**Redesigning a minibinder against a DICT domain-containing protein, one trial at a time**

The target is a DICT domain-containing protein from Actinomycetota, and the sequence shown may be only one domain of it. The binder is a small protein of 82 residues.

Target sequence: MRQASKSLLLEVSRHLERQAMSSTSSAVVLATFQNPRHLTPATVDRYSSLAAQAAFVGALGADMPAEPATGVRGATLEQGDPVLGEWDVAVIGPHFAGALVSRDLGDDGPDHDRRFSYVLTHDRTLAVQVACALMARV
Starting binder sequence: GKYRILEFIELSENIKDHVLVEAFQDLFDISEEEAKKLLKKYKKYKKKGLEVTDPLEKNGKKYLAKIFFKDELVVVRFVEIN

Predicted starting complex, target first:
């Protein structure tokens, strides 16, 4: 499993989000957030734009509001759920499928330099498995 | 095409150079110094694109990579070759 800084994984997550934007109204986007503080104004703006274009956008996390951004379905992950420790993004559309699955390594460095273990896949079978696991929690 | 895309990634062109260097290190399994040289080459050939001419091998498969600029993005694309 590879490792990357938060700065790099932000770019990877935006890469996946861009693919959802180009899929018009057909894509399903599911993402997990470690906690609500990661729903910055910039993230809320991006996810509202995604929800305006995609067929479905779900955001999962601890203490997640029911609608964390306009058009986005929020889902609260229960305590003890292994997904709580993950930062995941899954995008499934007719011409693109991809997923980022990552886990904070728990270091105490500067926020954007913190390290994550991660997998990025464009294999549709794997990406759909990730999306299904997240959707089951919505 | 006769090639199957194994992986691609699009990065904002405006990100800091050290993040691009990290991305190149990870994507190509190369040292920081080699990644810095690759970044210099990318910037020099940005408009035409940069092909990594030596086939790369990963998980028993061979592939060719391109690094190019499109729509304010740095695009790295890996295509499997037979």
């Amino acid at each position: 499993m590879r490792q990357a800084s938060k700065s790099l994984l932000l770019e990877v997550s935006r890469h996946l989000e861009r693919q959802a934007m180009s899929s018009t109204s057909s894509a399903v986007v599911l993402a997990t957030f470690q906690n609500p503080r990661h729903l910055t104004p910039a993230t809320v703006d991006r996810y509202s734009s995604l929800a305006a274009q995609a067929a479905f956008v779900g955001a999962l996390g601890a203490d997640m509001p029911a609608e964390p951004a306009t058009g986005v379905r929020g889902a609260t992950l229960e305590q003890g759920d292994p997904v709580l420790g993950e930062w995941d993004v899954a995008v499934i559309g007719p011409h693109f499928a991809g997923a980022l699955v990552s886990r904070d390594l728990g270091d105490d460095g500067p926020d954007h330099d913190r390290r994550f273990s991660y997998v990025l896949t464009h294999d549709r079978t794997l990406a759909v498995q990730v999306a299904c696991a997240l959707m089951a929690r919505v | 095409g006769k090639y199957r895309i194994l992986e691609f990634i699009e990065l904002s062109e405006n990100i800091k150079d050290h993040v691009l260097v990290e991305a190149f290190q990870d994507l190509f399994d190369i040292s920081e110094e080699e990644a810095k040289k690759l970044l210099k080459k990318y910037k020099k050939y940005k408009k035409k694109g940069l092909e990594v001419t030596d086939p790369l091998e990963k998980n028993g498969k061979k592939y060719l990579a391109k690094i190019f600029f499109k729509d304010e993005l740095v695009v790295v694309r890996f295509v499997e070759i037979n």

All structures and binding outcomes described here were computed, not measured, and any of them could be wrong.

Trial 1 began from the starting design, which served as the first current lead, and made three mutations at once: E10Q, I15L and E22R. In the binder's first strand, E10 paired its charge with the target's R18 and hydrogen-bonded to Q19, while its backbone bonded to H15 and R18. I15, in a loop, rested against the target's E11. E22, on the first helix, hydrogen-bonded to S5, touched L8 and formed a salt bridge with R115. According to the prediction, the E10Q, I15L, E22R variant bound the target far worse than the current lead, which stayed in place. The model gave no placement it trusted, so there are no new contacts to read. Two of the mutations removed a negative charge that had faced a target arginine, and E22R put a positive one there instead. That may have hurt, but the three effects cannot be separated.

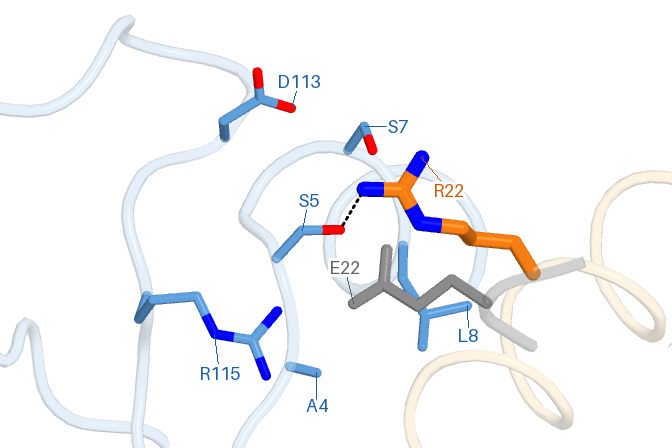
Close-up of E22R, with the old side chain in gray, the new one in orange and the target's A4, S5, S7, L8, D113 and R115 in blue. In every panel, a dashed line is a polar contact in that particular model; the description keeps to bonds found in a majority of the models.

Trial 2 returned to the current lead and made a single mutation, E22D, at the helix position that held S5, L8 and R115. E22D — predicted call: far worse. The current lead was kept. Again no reliable pose emerged. Aspartate keeps the negative charge but is one carbon shorter, so it may not have reached the same partners. If so, charge alone is not enough here.

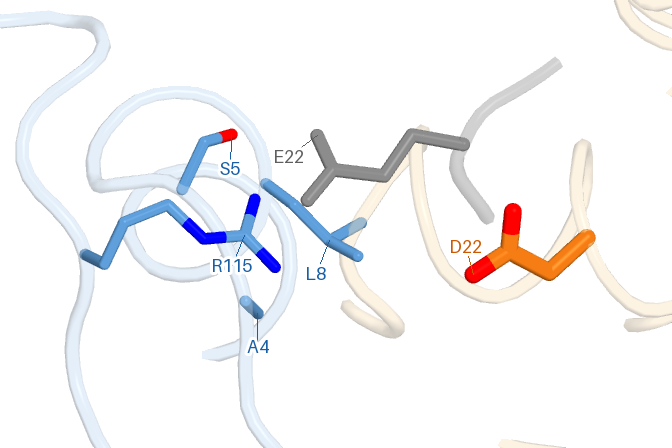
Close-up of E22D laid onto the earlier design's pose, with the target's A4, S5, L8 and R115.

Trial 3 tested I9N. I9 sits in the first strand, where its greasy side chain lay against the target's V12 and H15. As for I9N, the binder was predicted to end up binding far worse, and the mutation was dropped. The model was unsure where the variant would sit. Asparagine is polar, and a likely cost is the loss of greasy contact with V12.

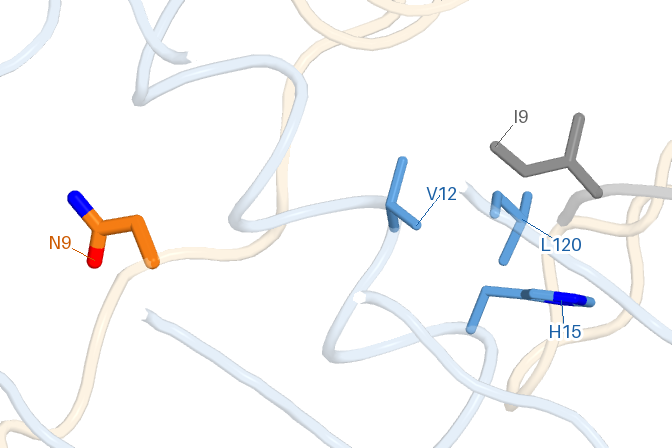
Close-up of I9N laid onto the earlier design's pose, with the target's V12, H15 and L120.

Trial 4 tested L11I, also in the first strand, where L11 packed against the target's E11. The binder bearing L11I was modelled as sticking to the target far worse than the current lead, which therefore stood. No dependable contacts came with the result. Leucine and isoleucine are equally greasy and equal in size, so the side chain's shape is a likelier culprit than its polarity, though nothing here proves it.

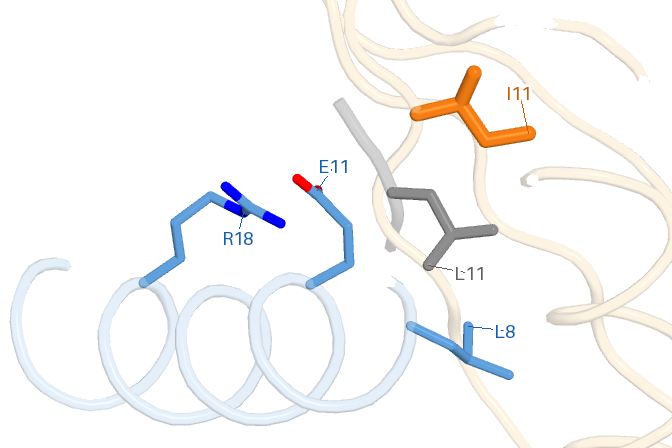
Close-up of L11I laid onto the earlier design's pose, with the target's L8, E11 and R18.

Trial 5 came back to the ninth position with I9V, replacing the isoleucine that touched V12 and H15. I9V in the binder was expected to lower affinity for the target by a large margin, and the current lead did not change. The pose was too uncertain to interpret. Valine is still greasy but one carbon smaller, so it may have filled the space less well.

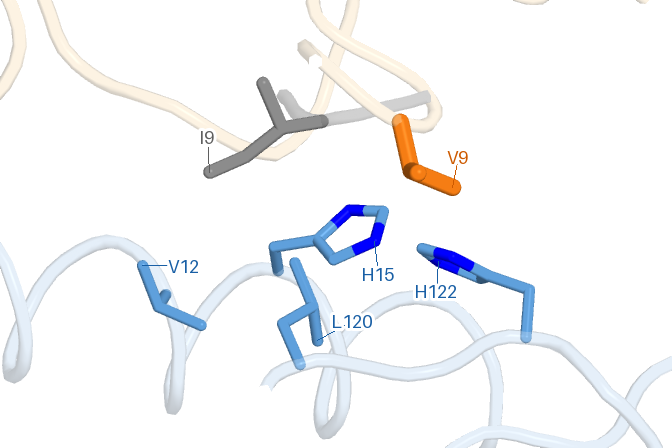
Close-up of I9V laid onto the earlier design's pose, with the target's V12, H15, L120 and H122.

Trial 6 tested E7W, near the start of the first strand. E7 had only a marginal contact with the target's L120 and H122. According to the prediction, the E7W variant bound the target far worse than the current lead, so E7 was retained. The model could not place this variant with confidence. Tryptophan is much bulkier than glutamate and carries no charge. Crowding is one possible reason, but the contacts cannot confirm it.

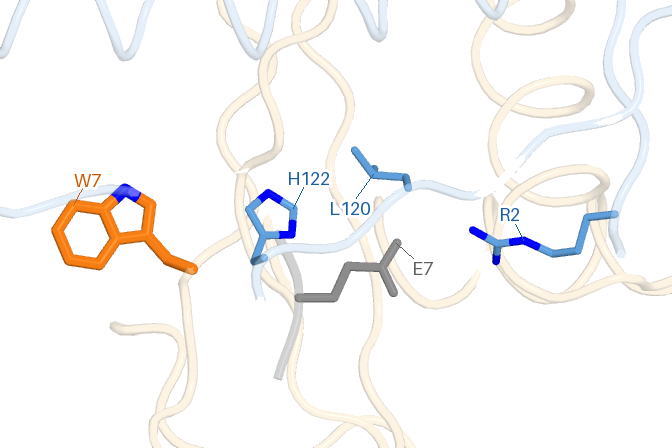
Close-up of E7W laid onto the earlier design's pose, with the target's R2, L120 and H122.

Trial 7 combined I9H, E10H and L73D. I9 touched V12 and H15, E10 engaged H15, R18 and Q19, and L73, in the fourth strand, packed against R18. I9H, E10H, L73D — predicted call: far worse. None of the three was carried forward, and no trustworthy pose was returned. E10H gave up the negative charge facing R18, and I9H put a polar ring where a greasy side chain had been. Either could have contributed, but the trial does not say which mattered.

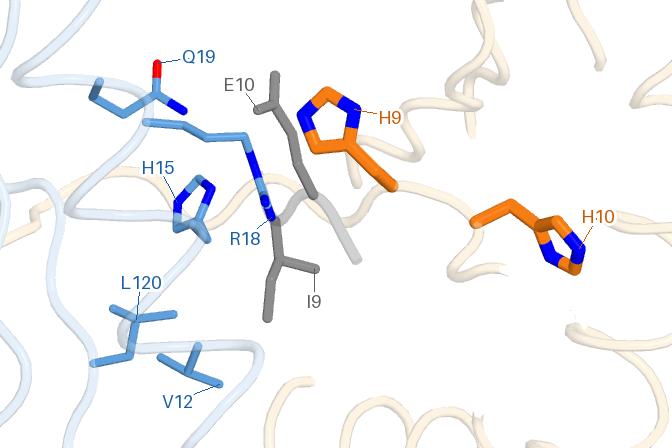
Close-up of E10H and I9H laid onto the earlier design's pose, with the target's V12, H15, R18, Q19 and L120.

Trial 8 tested L11M, at the first-strand position that packed against the target's E11. As for L11M, the binder was predicted to end up binding far better, and it became the current lead. M11 still packed against E11. Nearby, E7 gained a hydrogen bond to H122, and I9 moved its contact from V12 to L120. The backbone bond from F8 to H122 disappeared, as did the packing of D26 on R2. Methionine is unbranched and flexible, which may let it settle against E11 more easily, but this mix of gains and losses does not explain so large a change.

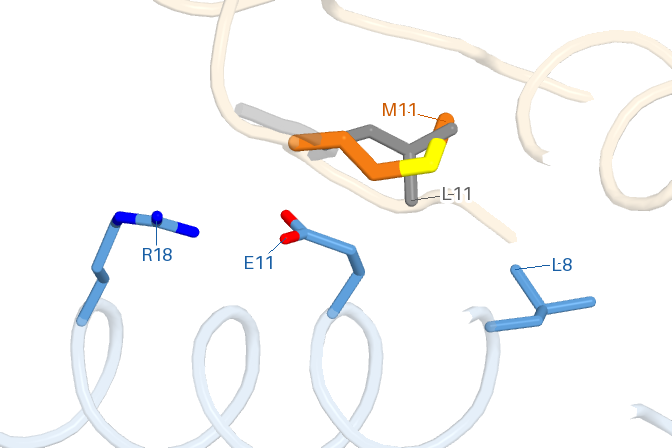
Close-up of L11M with the target's L8, E11 and R18.

Trial 9 put I9L into the new lead, where I9 touched the target's H15 and L120. The binder bearing I9L was modelled as sticking to the target far worse than the current lead, so I9 stayed. The predicted placement was not reliable. Leucine matches isoleucine in size and greasiness, so neither property accounts for the drop; the different branching may.

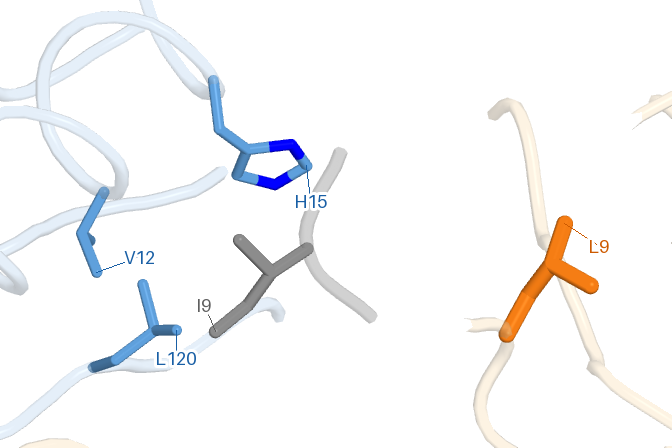
Close-up of I9L laid onto the earlier design's pose, with the target's V12, H15 and L120.

Trial 10 tested F8W. In the first strand, F8 lay among the target's H15, Q19, F96 and H122, with a backbone hydrogen bond to H15. F8W in the binder was expected to raise affinity for the target, a plain gain, and it was carried forward in the new current lead. W8 kept the backbone bond and its packing on H15, F96 and H122, though not on Q19, and E7 now packed on L120. Tryptophan's larger aromatic surface probably suits this cluster of target rings.

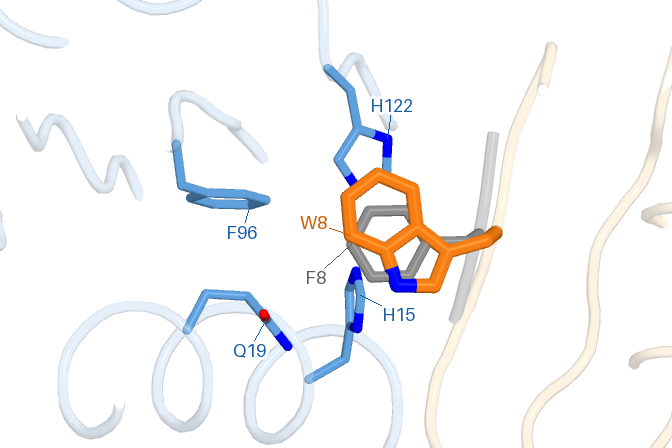
Close-up of F8W with the target's H15, Q19, F96 and H122.

Trial 11 combined I9L, I15L and A23S. I9 touched H15 and L120, I15 packed on E11, and A23, on the first helix, only brushed L8. According to the prediction, the I9L, I15L, A23S variant bound the target far worse than the current lead, and all three mutations were discarded. Without a confident pose, the fault cannot be assigned to any one of them.

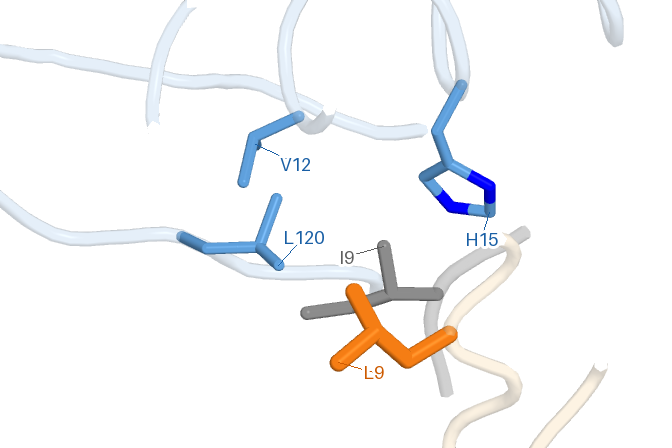
Close-up of I9L laid onto the earlier design's pose, with the target's V12, H15 and L120.

Trial 12 combined E7D, A23K and D26E. E7 packed on L120 and hydrogen-bonded to H122, and A23 sat at the edge of L8. D26, on the first helix, formed a salt bridge with R2, also bonded to it through its backbone, and hydrogen-bonded to Y118. E7D, A23K, D26E — predicted call: far worse. The lead was unchanged. The model gave no firm pose. Two mutations altered the length of an acidic side chain and the third added a positive charge beside greasy L8, so several causes are possible.

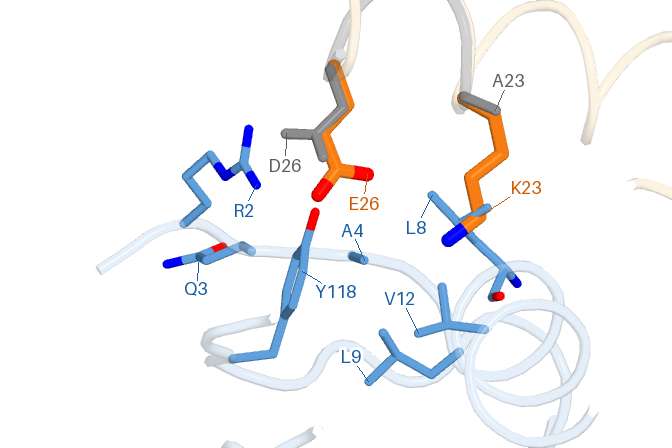
Close-up of D26E and A23K laid onto the earlier design's pose, with the target's R2, Q3, A4, L8, L9, V12 and Y118.

Trial 13 tested I15V alone, in the loop where I15 packed on E11. As for I15V, the binder was predicted to end up binding far worse, and I15 was kept. This time the pose was readable: V15 still packed on E11 and I9 gained V12, but E7 and I9 both lost L120. Those lost greasy contacts may matter, yet the changes look too small to explain the size of the drop.

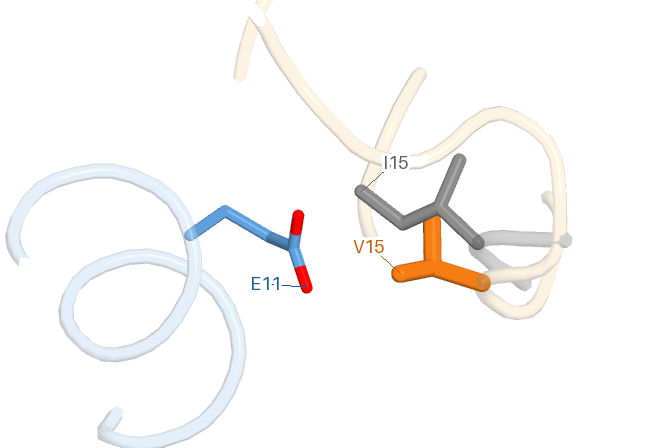
Close-up of I15V with the target's E11.

Trial 14 tested V19K, on the first helix, where V19 packed on the target's S7 and L8. The binder bearing V19K was modelled as sticking to the target far worse than the current lead, which remained. No confident contacts were available. Lysine is long and charged, a poor match for greasy L8.

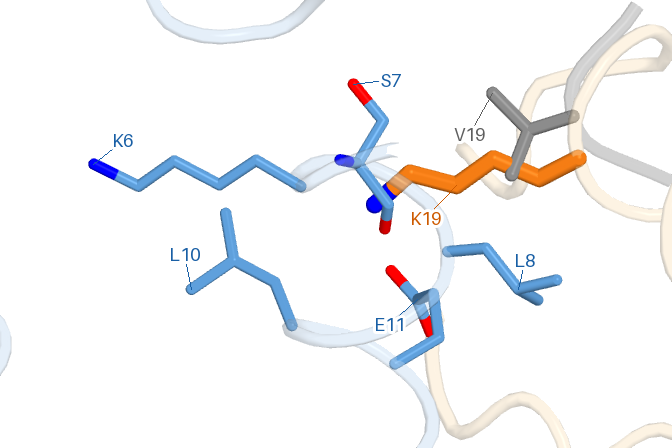
Close-up of V19K laid onto the earlier design's pose, with the target's K6, S7, L8, L10 and E11.

Trial 15 combined V19I, E22M and L27E, all on the first helix. V19 packed on S7 and L8, E22 held S5, L8 and R115, and L27 was only marginally near R2. V19I, E22M and L27E in the binder were together expected to lower affinity for the target by a large margin, and none was kept. The pose was again unreliable. E22M removed the charge that had paired with R115, a plausible loss, though the other two mutations may share the blame.

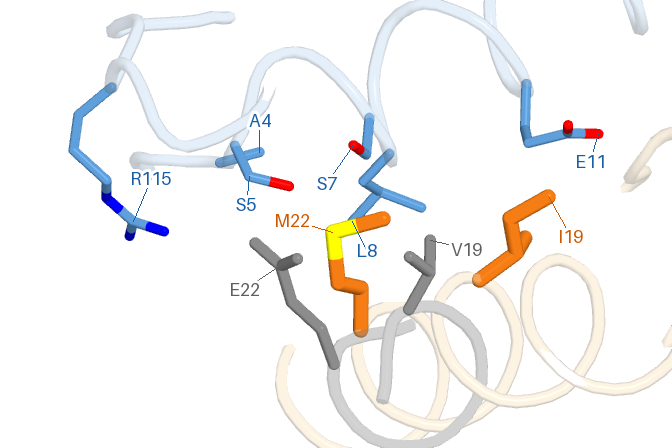
Close-up of E22M and V19I laid onto the earlier design's pose, with the target's A4, S5, S7, L8, E11 and R115.

Trial 16 combined I9L, I15V and V19T. I9 touched H15 and L120, I15 packed on E11, and V19 packed on S7 and L8. According to the prediction, the I9L, I15V, V19T variant bound the target better than the current lead, and all three mutations were carried forward. L9 packed on V12 and H15, V15 kept E11, and T19 kept L8 but not S7. S12 gained a hydrogen bond to E11 and E22 reached A4, while E7 lost L120. I15V alone had been predicted far worse in this same lead, so the mutations may compensate for one another. No single one can be credited.

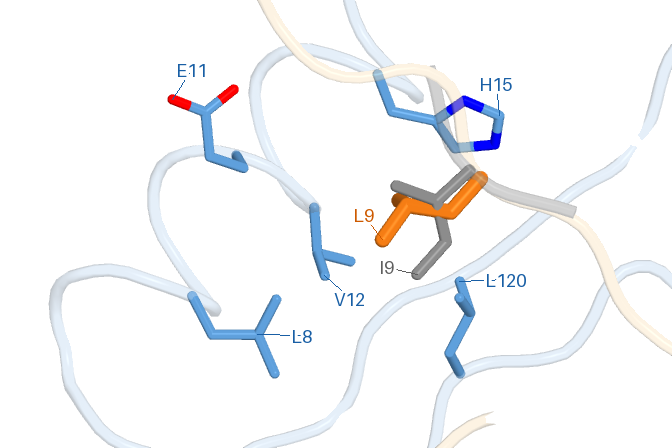
Close-up of I9L with the target's L8, E11, V12, H15 and L120.

The overall best was the design from trial 16, carrying F8W, I9L, L11M, I15V and V19T. It was predicted to bind far better than the starting design.

Final binder sequence: GKYRILEWLEMSENVKDHTLVEAFQDLFDISEEEAKKLLKKYKKYKKKGLEVTDPLEKNGKKYLAKIFFKDELVVVRFVEIN

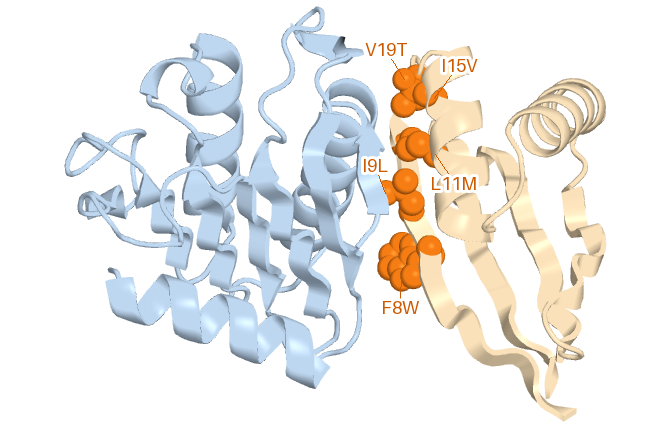
The whole final complex, with the target in pale blue, the binder in pale orange and the side chains that differ from the start as orange spheres.

What this target wants, as far as the predictions show, is a first strand and first helix that match a mixed surface. Position 8 favors a large aromatic side chain against H15, F96 and H122. Position 11 favors methionine beside E11; isoleucine there was predicted far worse. Position 9 calls for a greasy side chain against V12 and H15, but the exact shape matters: valine failed in the predictions, and leucine did well only alongside I15V and V19T. Positions 15 and 19 likewise depend on their neighbors, and a lysine at 19 is best avoided.

On the helix, position 22 favors glutamate, whose charge and length suit S5 and R115; aspartate was predicted far worse alone, as were arginine and methionine in combinations. Glutamate at 10, facing R18 and Q19, and aspartate at 26, facing R2 and Y118, are sensible to keep, though their replacements were tried only in groups. Tryptophan at 7 is predicted to be harmful. The broader lesson is to protect the acidic side chains that face the target's arginines, and to retest greasy positions together, because the predictions for single mutations did not simply add up.